# Exploring substitutions in a minibinder against a Hyphomicrobiales protein

The starting design was a helical minibinder of 67 residues, and the prediction could not settle on how it sat against its target, a putative cytoplasmic protein from Hyphomicrobiales. All structures and binding outcomes described here are computational estimates, and none has been measured.

Target sequence, possibly one domain of the protein: MNAISVPDTLVYIMVSVSAVDSDMREAEMLRIGNIVKTLPVFENYDPDRLVEAAKACRDILQADEGMETVLQIAGQLPAHLHSTAYALATEIAAADRNVSAEEVRLLQLLRQHLKLDRLTSVALETAARARHQIA

Starting binder sequence: MAKNFEDLSKEEKKEVRKKIREEAKKFKGGIEEGKKLLEKLLKSMNVKASPFMFTLLLLFFFIVSFN

Predicted starting complex, target first:
């Protein structure tokens, strides 16, 4: 069984945030799509692979302790991408400006597994909120 | 009569996504028009999808679209 690639792992994280308390909302779906279309970590990522990765993530999440499995996978990312992973997660959580208690808890667990310091995690959360302010 | 997308073979899934990609590349419309088009495409291929799979196929459609 092959190791889970960096882009697939980032998809797992985004899908997990979008699905933690319900099915993926439209705003979250659109945000994931824009991220995959534009960010360097997804350069040359096959869109067909996105569908398969999201399905695999959902299957993992439906198993007992599935969220912990996803969190452990996230922690295996190369260290230089841990801030990237958290930034993406906060972007998805902020997509419709309704951050649920379940999403807040998931973000807390994620930053623990990614070993992000408080200053970094707060900066990333603040940036995501700033980008999605309304006029 | 319609088969669930999740039950299709790997090759059948690939053909469905190919058709979706072809239509998405020429699509110019909003999200609601895209949803309706995707529904029609799946119906024309005698394929149905769970709400989750439909959302993923719509995400795929969005990513490959020309917006």
């Amino acid at each position: 069984m092959n190791a889970i690639s960096v882009p697939d792992t980032l998809v797992y994280i985004m899908v997990s945030v979008s699905a933690v308390d319900s099915d993926m909302r439209e705003a979250e779906m659109l945000r994931i799509g824009n991220i995959v279309k534009t960010l360097p970590v997804f350069e040359n990522y096959d869109p067909d692979r996105l569908v398969e990765a999201a399905k695999a993530c959902r299957d993992i999440l439906q198993a007992d302790e599935g969220m912990e499995t996803v969190l452990q996978i996230a922690g295996q990312l190369p260290a230089h991408l841990h801030s990237t992973a958290y930034a993406l997660a906060t972007e998805i959580a902020a997509a419709d400006r309704n951050v649920s208690a379940e999403e807040v808890r998931l973000l807390q667990l994620l930053r623990q597994h990614l070993k992000l310091d408080r200053l970094t995690s707060v900066a990333l959360e603040t940036a995501a909120r700033a980008r999605h302010q309304i006029a | 009569m319609a088969k669930n997308f999740e039950d299709l073979s790997k090759e059948e899934k690939k053909e469905v996504r190919k058709k979706i990609r072809e239509e998405a590349k020429k699509f110019k419309g909003g999200i609601e028009e895209g949803k309706k088009l995707l529904e029609k495409l799946l119906k024309s291929m005698n394929v149905k999808a769970s709400p989750f799979m439909f959302t993923l196929l719509l995400l795929f459609f969005f990513i490959v679209s020309f917006n």

Each design was made from the parent sequence, meaning the best binder up to that point, and was compared with it. Substitutions always refer to the binder.

## 1. Position 31

With I to L at position 31, the modelled interface improved, and this design became the parent sequence. The binder now took a definite pose, in which L31, in its second helix, rested against target E26. Leucine and isoleucine differ in where they branch, so the gain may reflect shape, though this contact alone hardly explains why the whole binder settled.

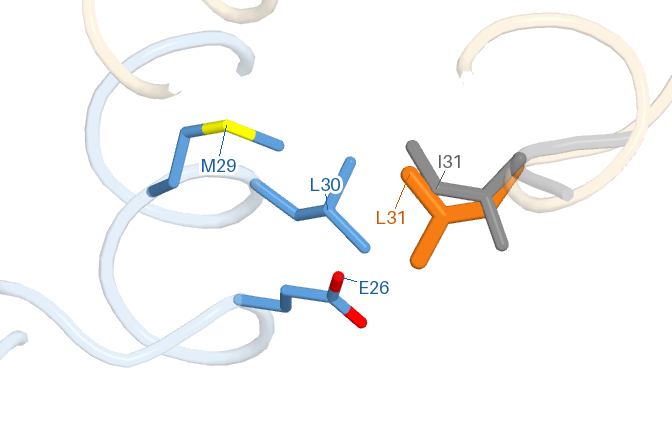
I to L at position 31, with the old side chain in gray, the new one in orange, and target E26, M29 and L30 in blue. The close-ups each come from a single predicted structure, whose polar contacts are dashed; only those that persist from model to model count as bonds in the text.

## 2. Positions 56, 62 and 63

Combining L to I at position 56, F to P at position 62 and I to T at position 63 put the design far behind in the prediction, with no reliable pose. In the parent's third helix, L56 had lain against target A54 and K55, F62 had grazed target K37, and I63 had nestled among target G33, V36, K37, P47 and L50. Proline interrupts a helix's backbone hydrogen bonds and is a plausible culprit, but its effect was not isolated.

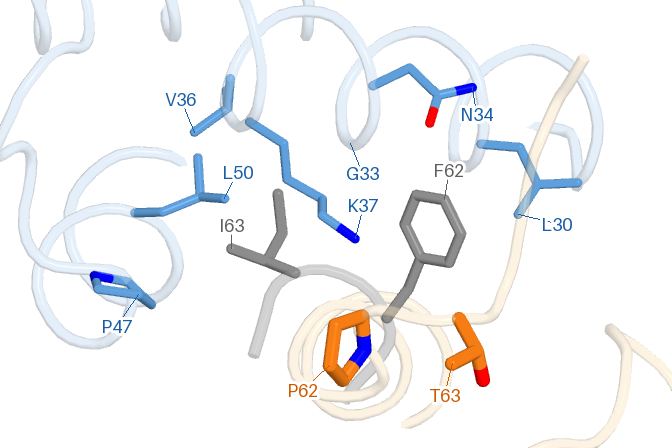
I to T at position 63 and F to P at position 62, laid onto the earlier design's pose beside target L30, G33, N34, V36, K37, P47 and L50.

## 3. Position 62

F to Y at position 62 came out ahead in the prediction and was kept. Where phenylalanine had only brushed target K37, tyrosine lay against target L30, G33 and N34 and formed a hydrogen bond to N34. Glycine leaves room on a helix surface for a flat ring, and the added hydroxyl probably helped by giving that ring a polar anchor.

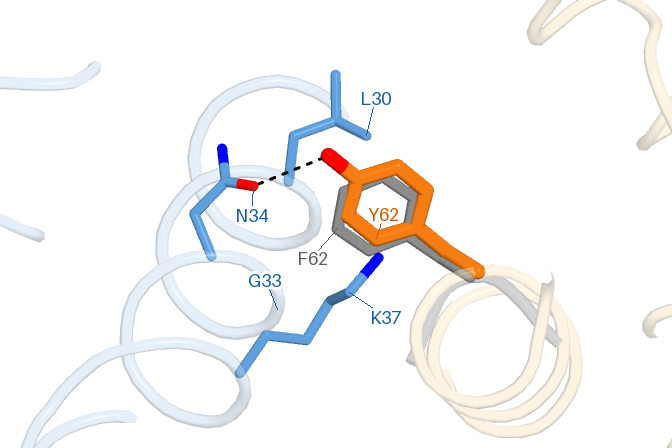
F to Y at position 62, with target L30, G33, N34 and K37.

## 4. Position 58

After L to F at position 58, the modelled interface deteriorated, so leucine stayed. Either side chain met target M29 from the third helix, and binder Y62 even gained packing and a backbone hydrogen bond with target K37. The contacts did not explain the setback, although a rigid ring may fit beside methionine less comfortably than leucine does.

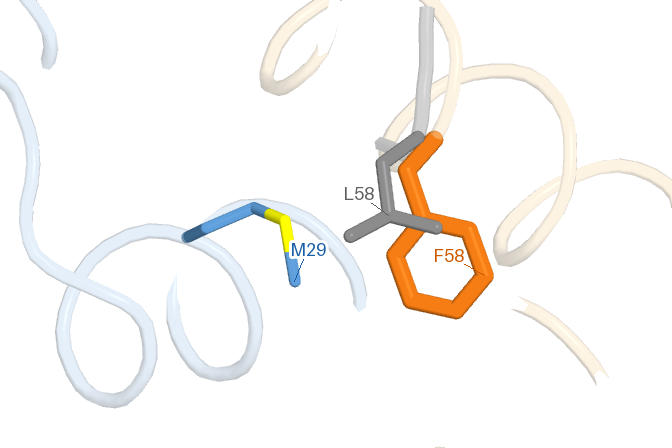
L to F at position 58, next to target M29.

## 5. Position 60

The design with V in place of F at position 60 fell far behind in the prediction. Phenylalanine had stretched from the third helix across target P47, D48 and V51, whereas valine reached only P47. Valine was probably too short to cover this patch, and it is also less favorable in helices.

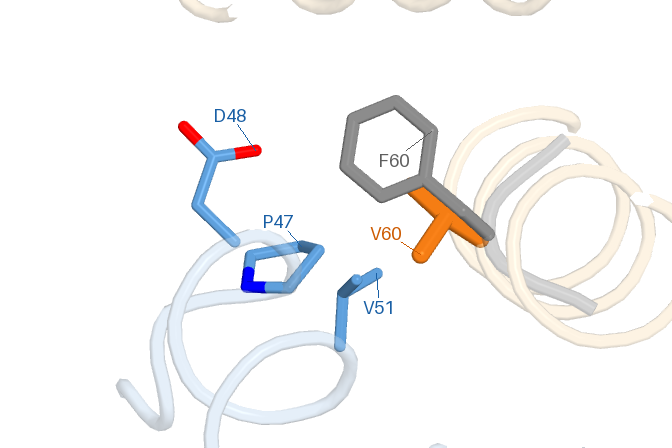
F to V at position 60, facing target P47, D48 and V51.

## 6. Positions 31 and 60

Pairing L to Q at position 31 with F to Y at position 60 made the modelled interface deteriorate sharply, and the binder's placement became uncertain. In the parent, L31 had lightly touched target E26, M29 and L30, while F60 had covered target P47, D48 and V51. Both substitutions added polar groups near partly nonpolar surfaces, and either or both could have been responsible.

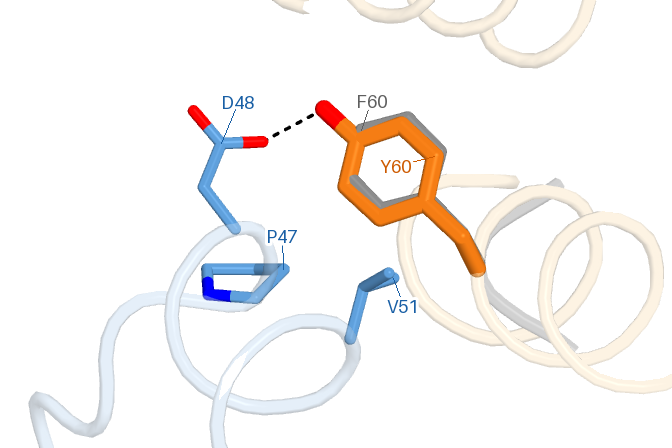
F to Y at position 60, with target P47, D48 and V51.

## 7. Positions 34 and 66

G to A at position 34 and F to P at position 66 together improved the modelled interface, and both were carried forward. Binder position 34 had no consistent target contact before or after, and position 66 went from none to a faint touch on target K37. Nearby, binder Y62 and S65 gained backbone hydrogen bonds to that lysine, and Y62 also leaned against it. Alanine may have steadied the second helix, or proline may have restrained the terminal loop, so any benefit was probably indirect.

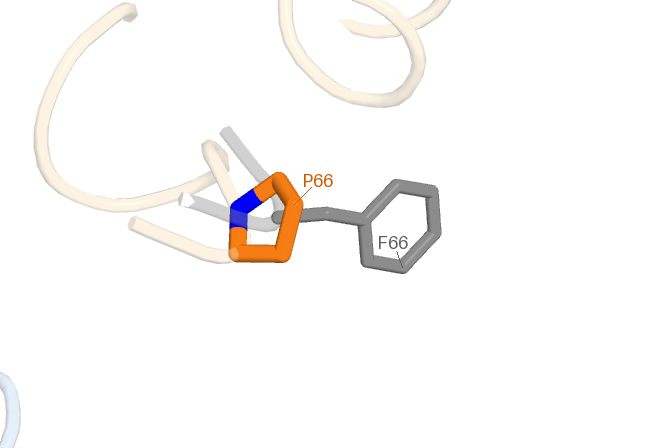
F to P at position 66, with no target residue near enough to be drawn.

## 8. Positions 62, 64 and 65

A design carrying Y to S at position 62, V to W at position 64 and S to V at position 65 finished far behind in the prediction. S62 only skimmed the surface that tyrosine had covered and lost its hydrogen bonds to target N34 and K37. W64 still met target P47, and V65 kept the backbone bond to target K37. The pose shifted, and binder E6 lost contact with target K55. Removing the tyrosine ring was a likely cause, though tryptophan's bulk could have contributed.

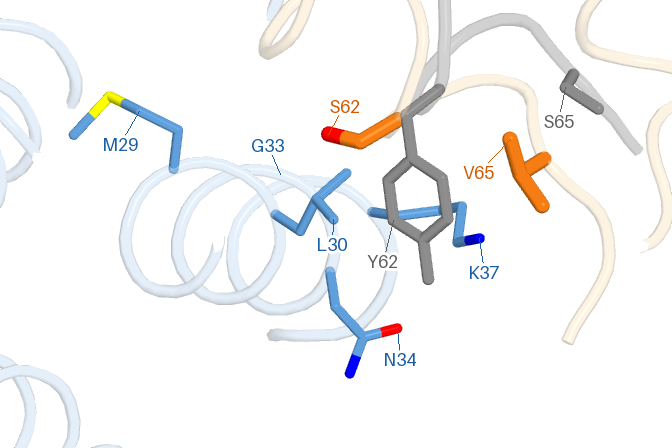
Y to S at position 62 and S to V at position 65, with target M29, L30, G33, N34 and K37.

## 9. Position 31

L to E at position 31 caused a large deterioration of the modelled interface. Leucine had rested on target E26, and glutamate instead placed a negative charge beside that negatively charged residue. Repulsion, together with lost packing, is the natural interpretation.

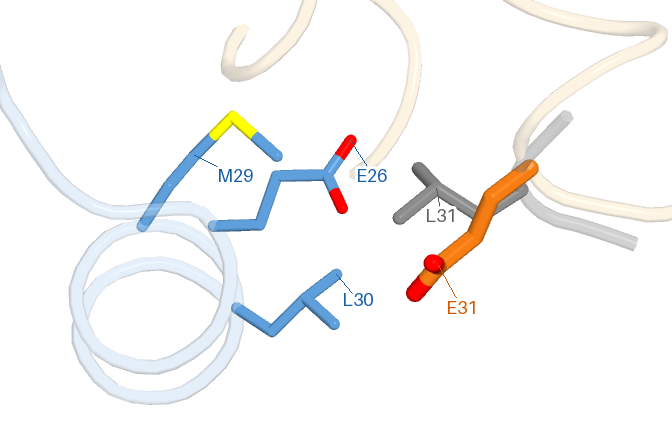
L to E at position 31, near target E26, M29 and L30.

## 10. Positions 6 and 63

E to D at position 6 with I to T at position 63 left the prediction about level, and neither was adopted. The shorter D6, in a loop, had only a light hold on target K55, where glutamate had packed. T63 retained target P47 and L50 but gave up G33, V36 and K37. Threonine thus seemed tolerable here, which points toward the other substitutions as the trouble in design 2.

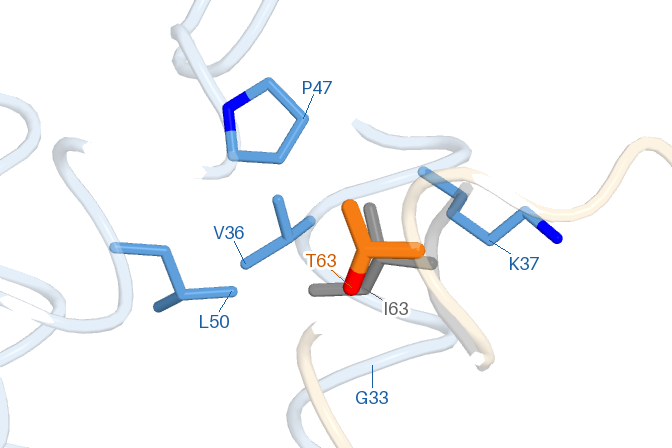
I to T at position 63, among target G33, V36, K37, P47 and L50.

## 11. Position 17

Changing R to M at position 17 made little difference to the prediction, and the parent sequence stood. Arginine, in the first helix, had formed salt bridges with target D48 and E52, while methionine merely brushed target D48 and V51. Elsewhere, binder L31 gained target L30, and binder I63 lost target L50. The salt bridges apparently added little net benefit, as often happens when water competes for charged groups.

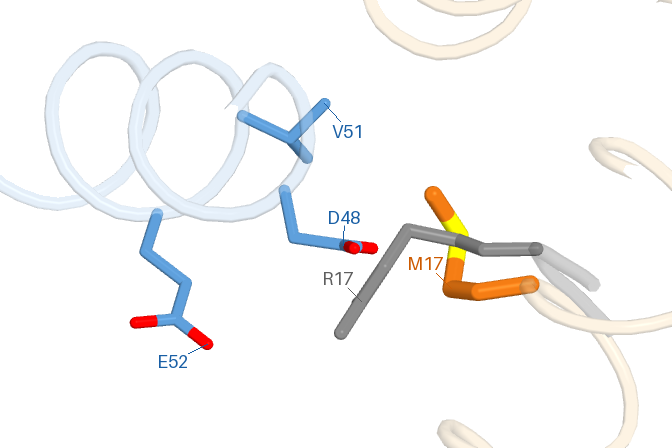
R to M at position 17, with target D48, V51 and E52.

## 12. Positions 17, 31 and 60

With R to Y at position 17, L to V at position 31 and F to L at position 60, the design came out ahead in the prediction and became the parent sequence. Y17 traded the salt bridges for packing across target D48, V51 and E52, plus a hydrogen bond to E52. V31 lay against target L30 as well as E26. L60 let go of target D48 but kept P47 and V51, suggesting that losing V51 mattered more than losing D48 in design 5. No single substitution could be credited with the gain.

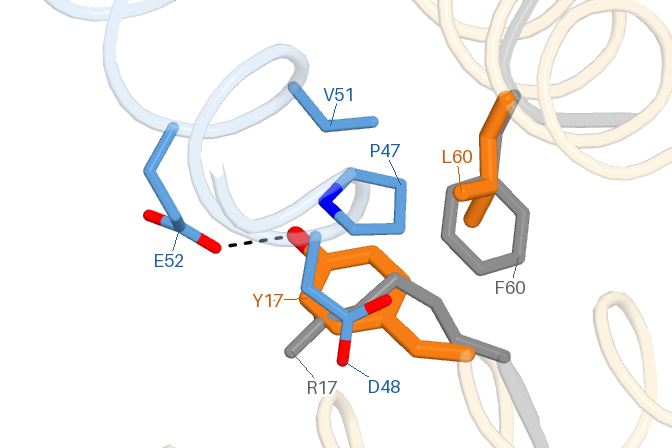
R to Y at position 17 and F to L at position 60, with target P47, D48, V51 and E52.

## 13. Positions 47, 51 and 64

When V to I at position 47, P to K at position 51 and V to F at position 64 were combined, the modelled interface deteriorated greatly. Binder position 47, in a loop, still made no lasting contact, binder K51 picked up a marginal one with target D23, and F64 met target P47 as valine had. However, binder Y17 lost its packing against target E52, and binder I63 lost target L50. Altering both ends of the third helix may have disturbed its seating, but the cause remained unclear.

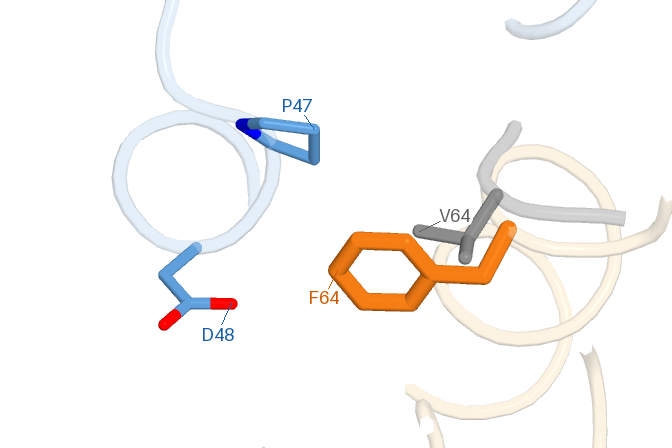
V to F at position 64, beside target P47 and D48.

## 14. Position 6

On its own, E to D at position 6 came out roughly even in the prediction and was not kept. Glutamate had packed against target K55 and formed a salt bridge with it, whereas aspartate scarcely reached it. Binder I63 also lost target V36. Here too, a salt bridge appeared dispensable.

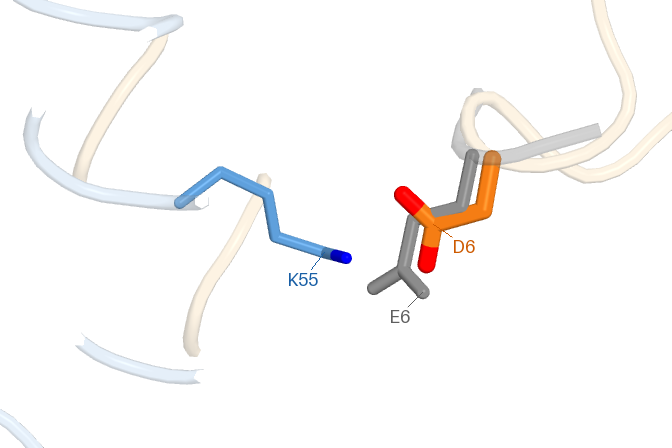
E to D at position 6, with target K55.

## 15. Positions 31 and 62

V to K at position 31 and Y to K at position 62 left the design far behind in the prediction. K31 gained a salt bridge with target E26 but lost target L30. K62 kept only target L30, giving up G33 and the hydrogen bonds to N34 and K37. Binder E6 lost its bridge to target K55, and binder T55 lost target M24. Neither the new charge pair nor the separation of binder E32 from like-charged target E26 compensated, perhaps because the tyrosine was gone.

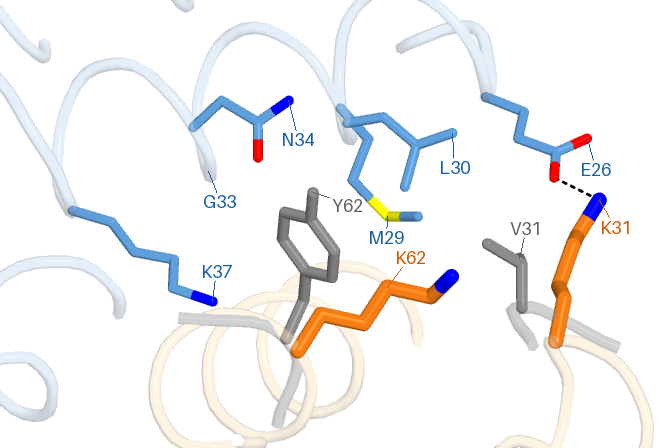
Y to K at position 62 and V to K at position 31, with target E26, M29, L30, G33, N34 and K37.

## 16. Positions 17 and 31

Following Y to R at position 17 and V to P at position 31, the modelled interface deteriorated severely. R17 recovered its salt bridges to target D48 and E52 but no longer covered V51. P31 made only glancing contact with target E26 and L30, and the salt bridges from binder K35 to target E26 and binder E6 to target K55 disappeared. Since arginine had served in earlier parents, proline distorting the second helix was the likelier cause.

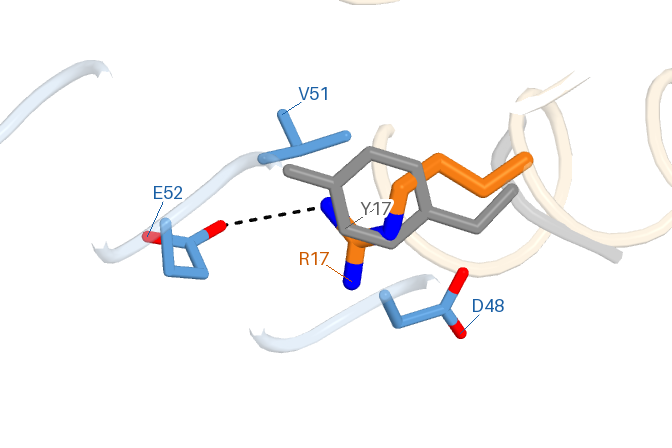
Y to R at position 17, facing target D48, V51 and E52.

## 17. Position 59

L to G at position 59 came out behind in the prediction. Leucine had reached from the third helix to target M29, I32 and L50, while glycine hardly met even M29. Binder K35 and T55 gained packing with target E26, and binder L56 with target V51. Meanwhile, binder V31 and E32 lost their contacts with target E26, and binder E6 lost its salt bridge. Glycine probably left a hydrophobic gap and a more flexible helix that these adjustments could not offset.

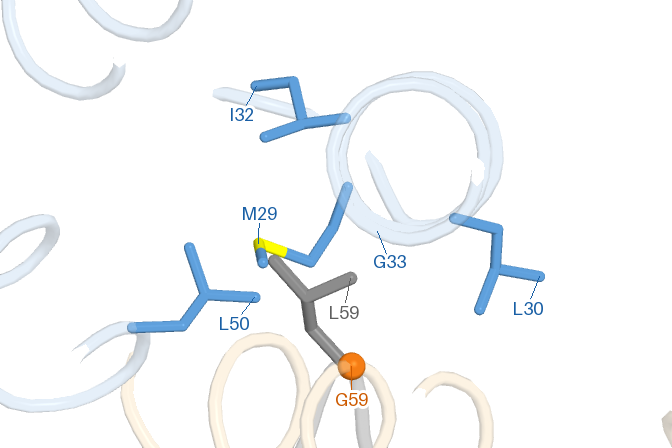
L to G at position 59, with target M29, L30, I32, G33 and L50.

## The resulting binder and what the target favors

Design 12 was the best overall, far ahead of the start in the prediction and with a confidently modelled interface. It carried R to Y at position 17, I to V at position 31, G to A at position 34, F to L at position 60, F to Y at position 62 and F to P at position 66.

Final binder sequence: MAKNFEDLSKEEKKEVYKKIREEAKKFKGGVEEAKKLLEKLLKSMNVKASPFMFTLLLLLFYIVSPN

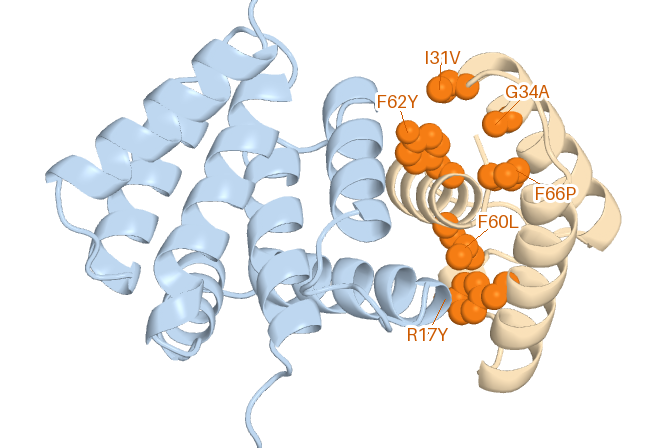
The whole final complex, with the target in pale blue, the binder in pale orange, and side chains that differ from the start as orange spheres.

The predictions favor a largely hydrophobic third helix laid against the target's helices. Binder position 59 suits a leucine that reaches target M29, I32 and L50, position 58 prefers leucine to phenylalanine, and position 60 appears to need a nonpolar side chain long enough to span target P47 and V51. Tyrosine is favored at position 62, where it covers target L30 and G33 and hydrogen bonds to target N34. Binder I63 sits between target V36 and L50, though threonine seems tolerated, and binder Y62 and S65 add backbone hydrogen bonds to target K37.

On the flanks, the predictions favor leucine or valine at binder position 31, against target E26 and L30. Position 17 accepts several side chains, with tyrosine present in the best design, and the salt bridges from positions 6 and 17 appear to matter less than packing. The clearest things to avoid are a negative charge at position 31, glycine at position 59 and valine at position 60. Less certainly, because they came with other substitutions, the predictions also disfavor proline within the contacting helices and serine or lysine in place of binder Y62.